# Nanobody variants against a helical face of a CARD domain-containing protein

A phenylalanine, set in a helix between an aspartate and a lysine, marked the site on the target, a CARD domain-containing protein from Clupeocephala. The binder was a nanobody (VHH). All structures and binding outcomes described here were computed, and none came from experiment.

Target sequence: MNKMESSEDSAQFVDKYMPQLIQRVTMVMPIADELLAEDMIHEEMYSNISAARTNQSKMRELFKALHSGGNKVKSTFLSTLRENEPNLVQDLVIALTKSPLYVIVFINYIFFFSHL

Starting nanobody: QVQLVESGGGLVQAGGSLRLSCAVSGRTIRGFLVGWFRQAPGKEREFVAGIVVFIDMTYVADSAKGRFTISRDNAKNSVYLQMDSLKPEDTALYYCAAGEIDLADDDDDDEEEDYWGQGTQVTVSS

Computed backbone of the complex, before any changes:
Amino acid sequence: MNKMESSEDSAQFVDKYMPQLIQRVTMVMPIADELLAEDMIHEEMYSNISAARTNQSKMRELFKALHSGGNKVKSTFLSTLRENEPNLVQDLVIALTKSPLYVIVFINYIFFFSHL
Amino acid sequence: QVQLVESGGGLVQAGGSLRLSCAVSGRTIRGFLVGWFRQAPGKEREFVAGIVVFIDMTYVADSAKGRFTISRDNAKNSVYLQMDSLKPEDTALYYCAAGEIDLADDDDDDEEEDYWGQGTQVTVSS
């Protein structure tokens, strides 16, 4: 139940990875649906996202809404992204750490996926 | 100086529960990936569970899935391992470890260290 405990850190993550998020997020409308349902974006923003033709254009519209909504909206977006695209979030988190410790943790996940 | 102190180990009967704590001092845990590892006599150290603290993203090893839960308490600057349905094969020395996360700094030349605790013994009797 502590999903908003560190909203500044979540916002920093979203801002740091904006270029990669614009290019790689594919589940844009499910994420936008959840943001609308939680009153994190309003109907006009949602409509602009829906009307954009490509995932990249949709994400650019979504980032306008994230910027205007601030840390709370960015944190909710990140939680929703994790639910919808967990492998993308995992890839970006791996890029955050340069510690050998993460190698041990994430190697278990790499080997697991290799056997699927 | 970052320091990790484990606590909560002990002797417990099979089927019982223990809660291990990893108290971190010197820095906020939000900047860390924290992991629990264990080592039984004559065996190699193995990963048990890990958490990327700021995003509450958790990983649990297959041997512990469904029985162990990792969590955080930012107010106490601590990470916990809840161990339920304990088995004799869970007997080991349990360590917490923390690795830094480069969330806000684009300078790749920063010093990065892993920090390890001294360990806490868990013994599960049949």

Residues were numbered sequentially along each chain, not by an antibody scheme. Every mutation was in the binder, and each variant was built on the running best and compared with it.

## The CDR3 flank and the CDR2 patch

The variant p.Glu112His + p.Asp114Asn left predicted binding about the same and was not kept. Binder Glu112 in CDR3 had hydrogen-bonded to the backbone of target Lys98 and Ser99, whereas histidine only rested against Lys98. Binder Asn114 retained the hydrogen bond to target Ser99 but lost its contacts with target Leu101. These acidic side chains therefore seemed replaceable.

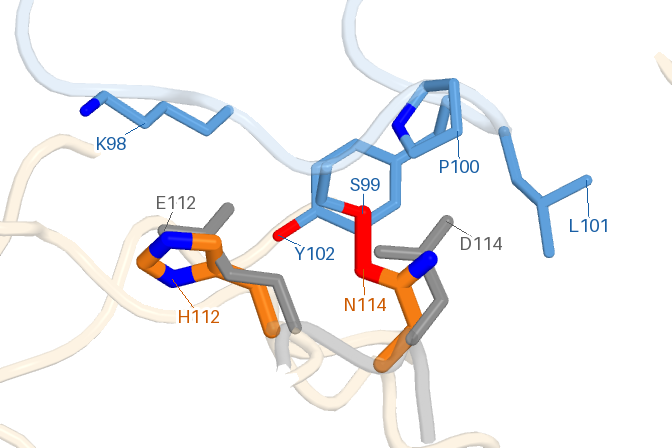
Binder p.Glu112His + p.Asp114Asn beside target Lys98, Ser99 and Leu101, with old side chains in gray, new ones in orange and target residues in blue. These views use one predicted model apiece and draw its polar contacts as dashes; only those that persist from model to model count as bonds in the text.

With p.Phe54Leu + p.Met57Ile, the predicted effect was strongly negative, and the pair was dropped. In CDR2, binder Phe54 had lain against target Asp9, Phe13 and Leu96, and binder Met57 against target Arg82 and Val93. The variant could not be placed reliably on the target. Both replacements were hydrophobic, so a loss of shape or reach was a plausible cause, though either could have been responsible.

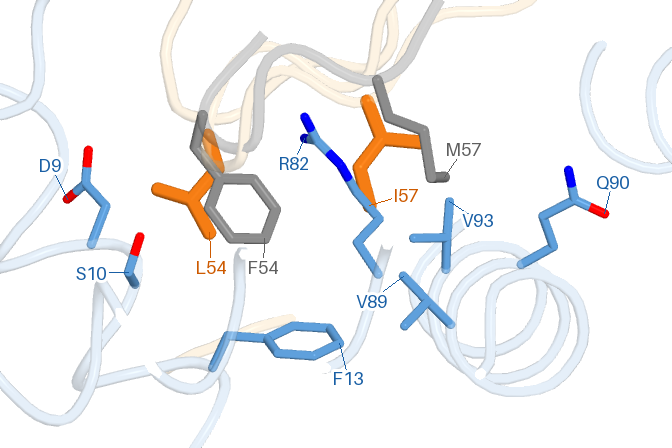
Binder p.Phe54Leu + p.Met57Ile with target Asp9, Phe13, Arg82 and Val93.

The combination p.Asp56Asn + p.Leu103Lys was predicted to bind far more weakly and was discarded. No dependable binding geometry emerged. Binder Asp56 had bonded to target Arg82 through its backbone, which asparagine could also offer. Binder Leu103 in CDR3 had covered target Asp9, Phe13 and Leu96, so a charge on this largely nonpolar patch was the likelier difficulty.

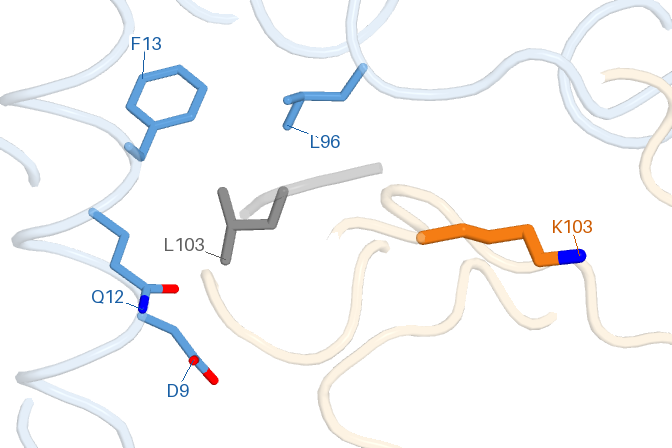
Binder p.Leu103Lys, laid onto the earlier design's pose, with target Asp9, Gln12, Phe13 and Leu96.

## CDR3 and CDR1 along the target helices

A predicted gain followed p.Ile101Leu + p.Ala104Ser, which became the running best. Binder residue 101 sat against target Leu96 both before and after, while binder residue 104 went from grazing target Gln12 to grazing Lys16. Elsewhere, binder Met57 picked up target Gln90. These small differences did not clearly explain the gain.

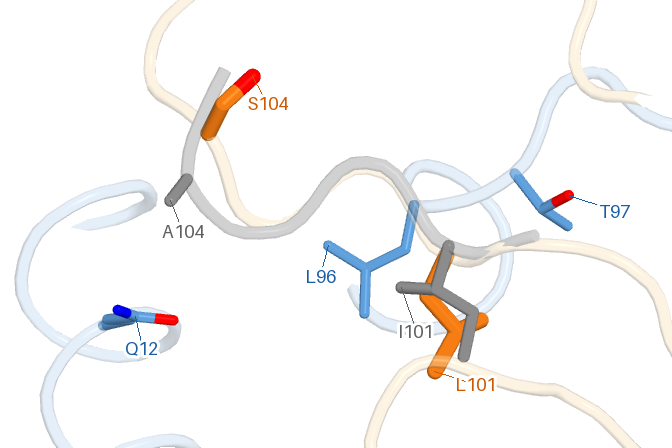
Binder p.Ile101Leu + p.Ala104Ser near target Gln12, Leu96 and Thr97.

For p.Arg30Val + p.Leu33Trp in CDR1, the predicted effect was neutral, and the running best stood. Binder Val30 exchanged a salt bridge to target Asp9 for packing against Ser6 and Asp9. Binder Leu33 had touched target Tyr102, Val105 and Phe106, but tryptophan held only Tyr102, and binder Val52 took up Phe106. The new packing may have offset the losses.

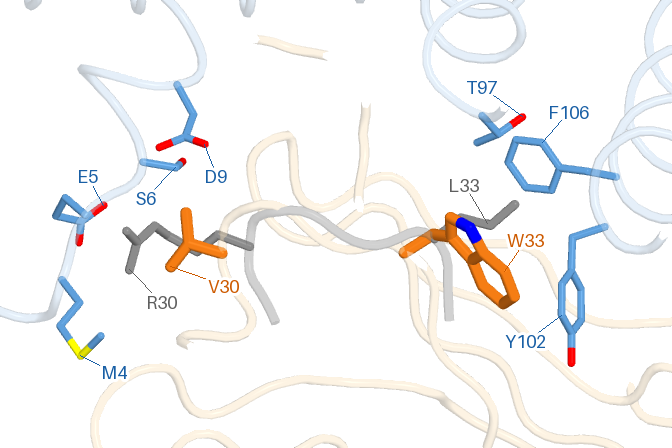
Binder p.Arg30Val + p.Leu33Trp with target Ser6, Asp9, Tyr102 and Phe106.

The set p.Asp56Ser + p.Asp102Pro + p.Asp107Tyr + p.Asp114Glu was predicted to destabilize the complex and was not retained. Binder Ser56 lost the backbone hydrogen bond to target Arg82. Binder Pro102 leaned on target Leu96 and Thr97 but gave up backbone bonds to Lys16 and Leu96, consistent with proline's constrained ring and missing amide hydrogen. Binder Glu114 stayed on target Leu101 but left Ser99 and Pro100, and binder residue 107 had no lasting contact in either form. Binder Phe54 also slipped off target Leu96. The lost hydrogen bonds may have mattered, but no mutation was isolated.

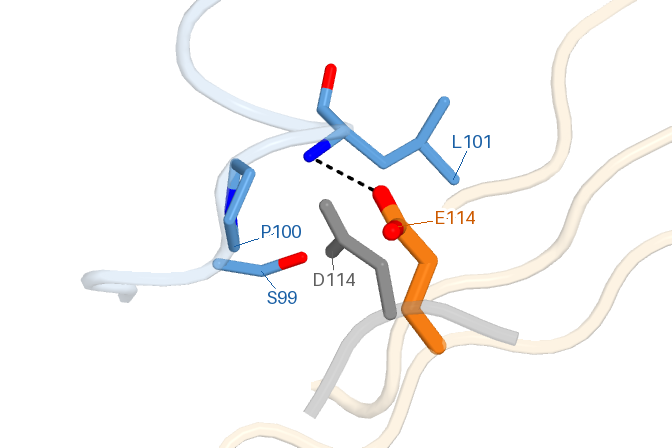
Binder p.Asp114Glu beside target Ser99, Pro100 and Leu101.

Predicted binding was stronger with p.Arg30Ser + p.Thr58Val + p.Gly99Ile + p.Leu103Ile, and this variant became the running best. Binder Ser30 replaced the salt bridge to target Asp9 with a hydrogen bond, and binder Val58 lost a marginal contact with target Arg82. In CDR3, Ile99 reached target Tyr102, which glycine had not, and Ile103 added target Gln12 to Asp9, Phe13 and Leu96. The nanobody shifted, bringing its Phe54 onto target Leu78, its Glu112 onto target Thr97 and its framework Asn74 into a hydrogen bond with target Ser6. Broader packing probably helped, although the credit belonged to the whole set.

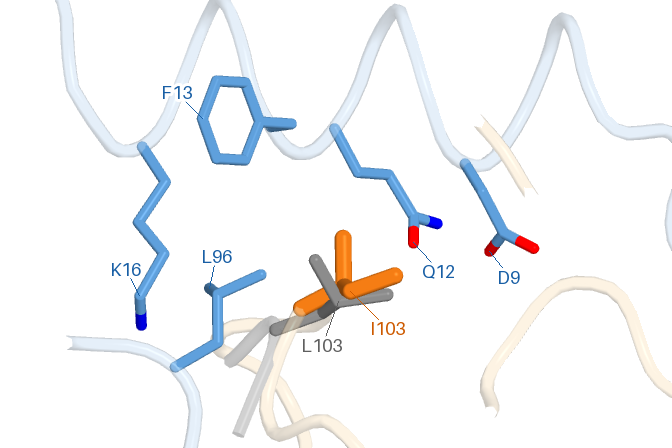
Binder p.Leu103Ile with target Asp9, Gln12, Phe13 and Leu96.

## The surface around target Phe13 and Leu96

The variant p.Ser30Asn + p.Phe54Asn + p.Asp102Gln + p.Ile103Tyr produced a large predicted loss and was set aside. Its position on the target was too uncertain to assign contacts. Previously, binder Ser30 had bonded to target Asp9 and the binder Asp102 backbone to target Leu96, while binder Phe54 and Ile103 had shared target Phe13 and Leu96. A small polar amide and a bulky phenol probably suited that shared surface poorly.

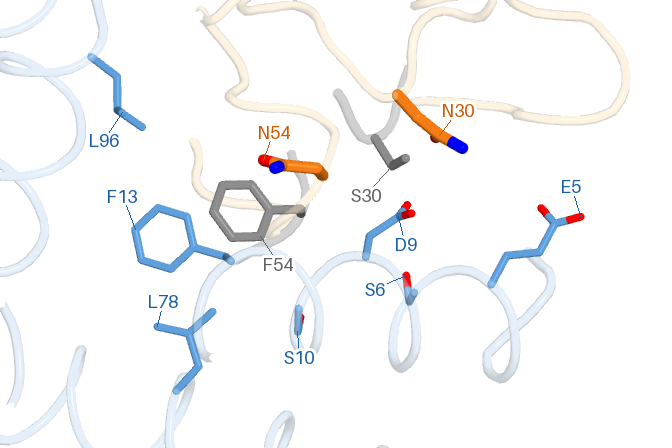
Binder p.Ser30Asn + p.Phe54Asn with target Asp9, Ser10, Phe13, Leu78 and Leu96.

The pair p.Phe54Leu + p.Asp105Leu was predicted to destabilize the complex severely and was not kept. Binder Leu54 still met target Asp9, Ser10, Phe13 and Leu78, but no longer Leu96. Binder Leu105 in CDR3 traded a salt bridge with target Lys16 for packing on Asp15 and Lys16. As the nanobody moved, its Thr28 bonded to target Asp9 and its Ser30 packed on target Ser6 and Asp9, while its Asn74 released Ser6. This second large loss with Leu54 pointed to a need for the aromatic ring, though the missing salt bridge could have contributed.

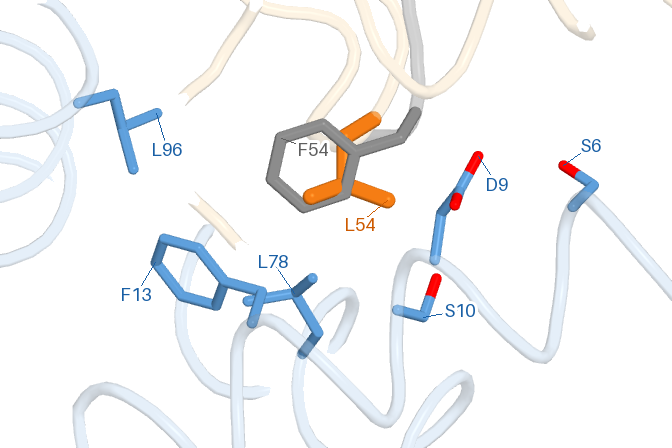
Binder p.Phe54Leu with target Asp9, Ser10, Phe13, Leu78 and Leu96.

With p.Val52Ile + p.Ile99Gly + p.Ile103Leu + p.Glu112Asp, predicted binding was weaker, and the running best was unchanged. The reversions at binder positions 99 and 103 surrendered target Tyr102 and Gln12, and the shorter binder Asp112 fell away from the target loop from Thr97 to Ser99. Binder Ile52 extended from target Val93 to Tyr102 and Phe106, and binder Leu33 and Phe37 gained packing nearby, although binder Phe47 left target Tyr109. The additions apparently did not make up for the losses.

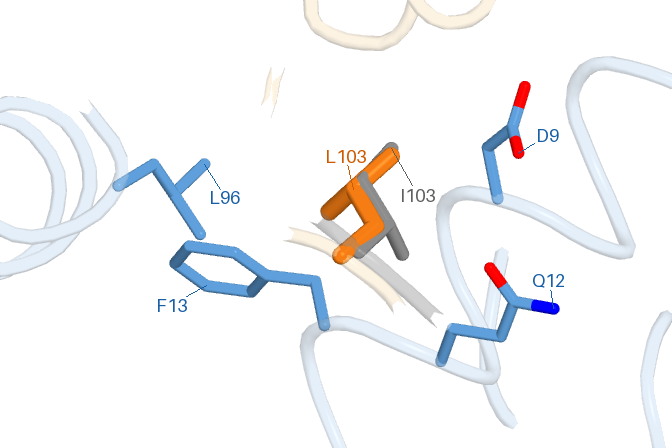
Binder p.Ile103Leu with target Asp9, Gln12, Phe13 and Leu96.

A large predicted loss accompanied p.Gly26Leu + p.Ile103Asn, which was discarded. Binder residue 26 in CDR1 stayed clear of the target in both forms. Binder Asn103 hydrogen-bonded to the backbone of target Asp9 but abandoned the packing on Gln12, Phe13 and Leu96, and binder Glu112 lost contacts along the target loop. A hydrogen bond seemed a poor substitute for nonpolar cover of Phe13.

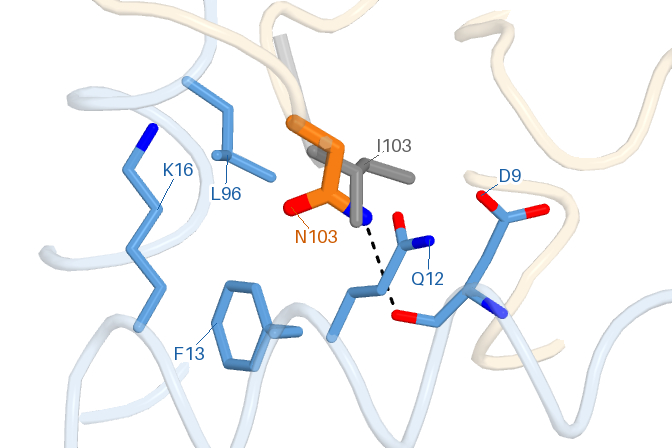
Binder p.Ile103Asn with target Asp9, Gln12, Phe13 and Leu96.

## The loops between target Asp9 and Val105

The variant p.Thr28Ser + p.Ile99Val + p.Glu111Asp + p.Glu112Asp was predicted to bind about as tightly as the running best and did not replace it. Binder Ser28 gained a hydrogen bond to target Glu5, and binder Val99 packed on target Ser99 and Leu101 instead of Tyr102. Binder residue 111 remained unengaged, and binder Asp112 only brushed the target loop. Binder Ser30, Gly31 and Leu101 found new contacts with target Glu5, Asp9 and Thr97, respectively. The loop hydrogen bonds of binder Glu112 again appeared dispensable.

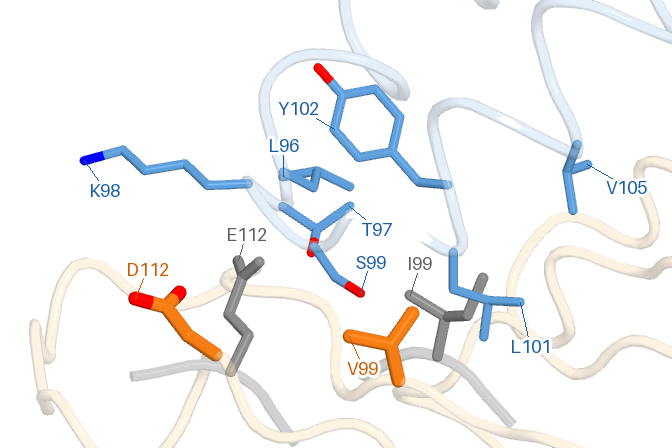
Binder p.Ile99Val + p.Glu112Asp with target Thr97, Lys98, Ser99, Leu101 and Tyr102.

No clear predicted change came from p.Leu33Phe + p.Ser104Asp, and neither mutation was carried forward. Binder Leu33 had by then only skimmed target Phe106, whereas phenylalanine lay against Tyr102 and Val105. Binder residue 104 stayed at the fringe of target Gln12. Binder Tyr59 also bonded to target Tyr102, and binder Leu101 reached target Thr97. The contacts did not explain why these additions brought no advantage.

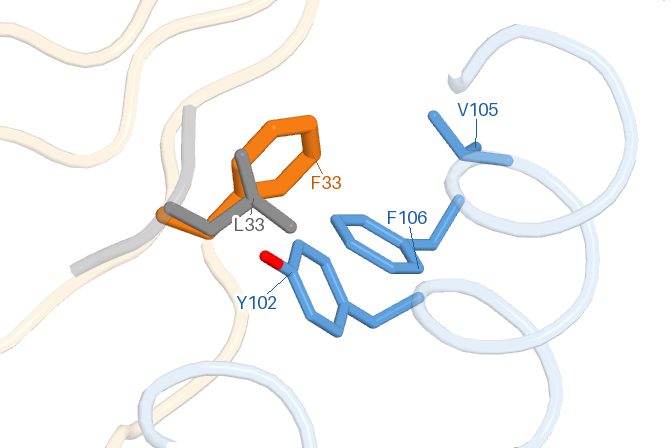
Binder p.Leu33Phe with target Tyr102, Val105 and Phe106.

The predicted effect of p.Ile55Gln + p.Ile103His was strongly negative, and the pair was dropped. No trustworthy model of the complex resulted. Binder Ile55 in CDR2 had packed on target Leu78 and Arg82, and binder Ile103 on the Phe13 patch. Both mutations put polar groups on nonpolar contacts, and histidine joined lysine, tyrosine and asparagine as position 103 residues seen only in large predicted losses.

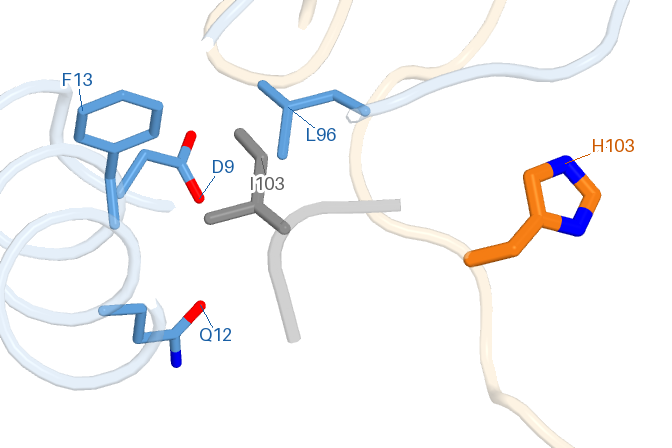
Binder p.Ile103His, laid onto the earlier design's pose, with target Asp9, Gln12, Phe13 and Leu96.

For p.Gly31Leu + p.Asp56Asn, predicted binding was essentially unchanged, so the running best stayed. Binder Leu31 in CDR1 made fuller contact with target Asp9, and binder Asn56 preserved the backbone bond to target Arg82. This tolerance suggested that Lys103 had caused the earlier loss involving Asn56. Binder Phe54 lost target Leu96 here, so that contact alone was unlikely to explain the results with Leu54.

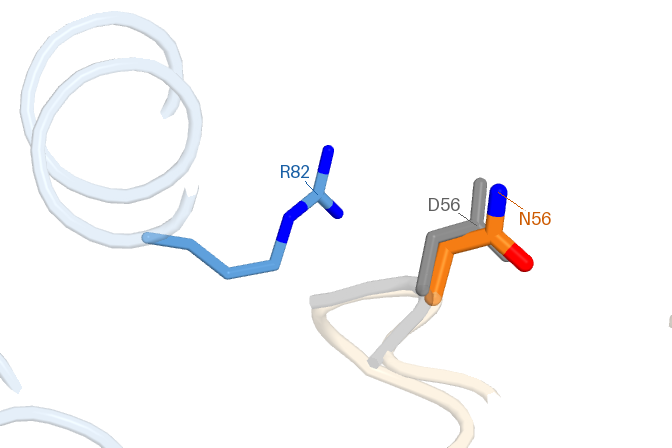
Binder p.Asp56Asn beside target Arg82.

The variant p.Ala97Phe + p.Asp102Arg was predicted to bind more tightly and became the running best. Binder Ala97 in CDR3 had made no sustained contact in the preceding design, but phenylalanine reached target Leu101 and Val105. Binder Arg102 kept the backbone bond to target Leu96 despite the charge reversal. The nanobody shifted, and its Phe37 and Leu101 gained target Ile104 and Thr97, respectively. Filling nonpolar space with Phe97 was a plausible explanation, although it was not tested alone.

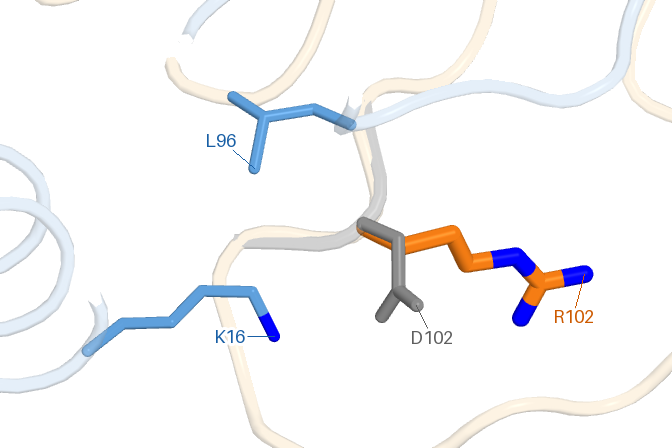
Binder p.Asp102Arg with target Lys16 and Leu96.

## The assembled interface

That variant was the best overall, with a confidently modelled interface and far stronger predicted binding than the start. It carried p.Arg30Ser + p.Thr58Val + p.Ala97Phe + p.Gly99Ile + p.Ile101Leu + p.Asp102Arg + p.Leu103Ile + p.Ala104Ser.

Final nanobody: QVQLVESGGGLVQAGGSLRLSCAVSGRTISGFLVGWFRQAPGKEREFVAGIVVFIDMVYVADSAKGRFTISRDNAKNSVYLQMDSLKPEDTALYYCFAIELRISDDDDDDEEEDYWGQGTQVTVSS

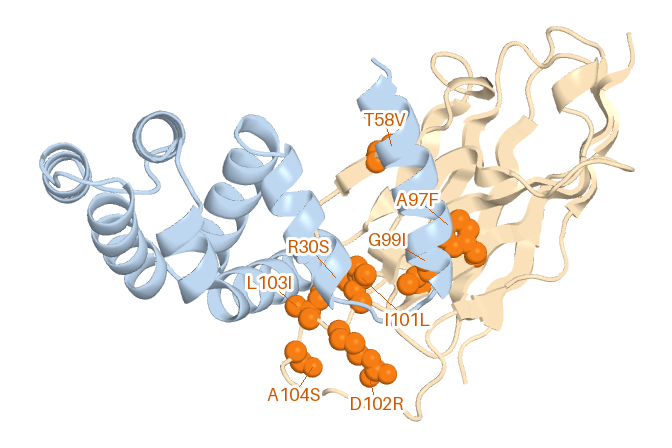
The whole final complex, with the target in pale blue, the binder in pale orange and side chains that differ from the start as orange spheres.

## What this target wanted from a binder

The predictions favored nonpolar cover of the surface around target Phe13, Leu78 and Leu96, with phenylalanine at binder position 54 and isoleucine or leucine at 103. Binder Ile55 and Met57 extended this cover toward target Arg82 and Val93. They also favored hydrophobic residues facing target Thr97, Leu101, Tyr102 and Val105: an aromatic at binder position 97, a branched aliphatic at 99 and leucine at 101, supported by framework Phe37, Phe47 and Trp116.

At the polar edge, the best model kept binder Ser30 on target Asp9, binder Asp105 on target Lys16 and a backbone bond from binder position 102 to target Leu96. Binder positions 30, 33, 104 and 112 tolerated varied side chains. The predictions argued against polar, charged or aromatic residues at binder position 103 and against replacing Phe54, and more tentatively against proline at 102 or polarity at 55. Because mutations always came in groups, each preference remained an inference.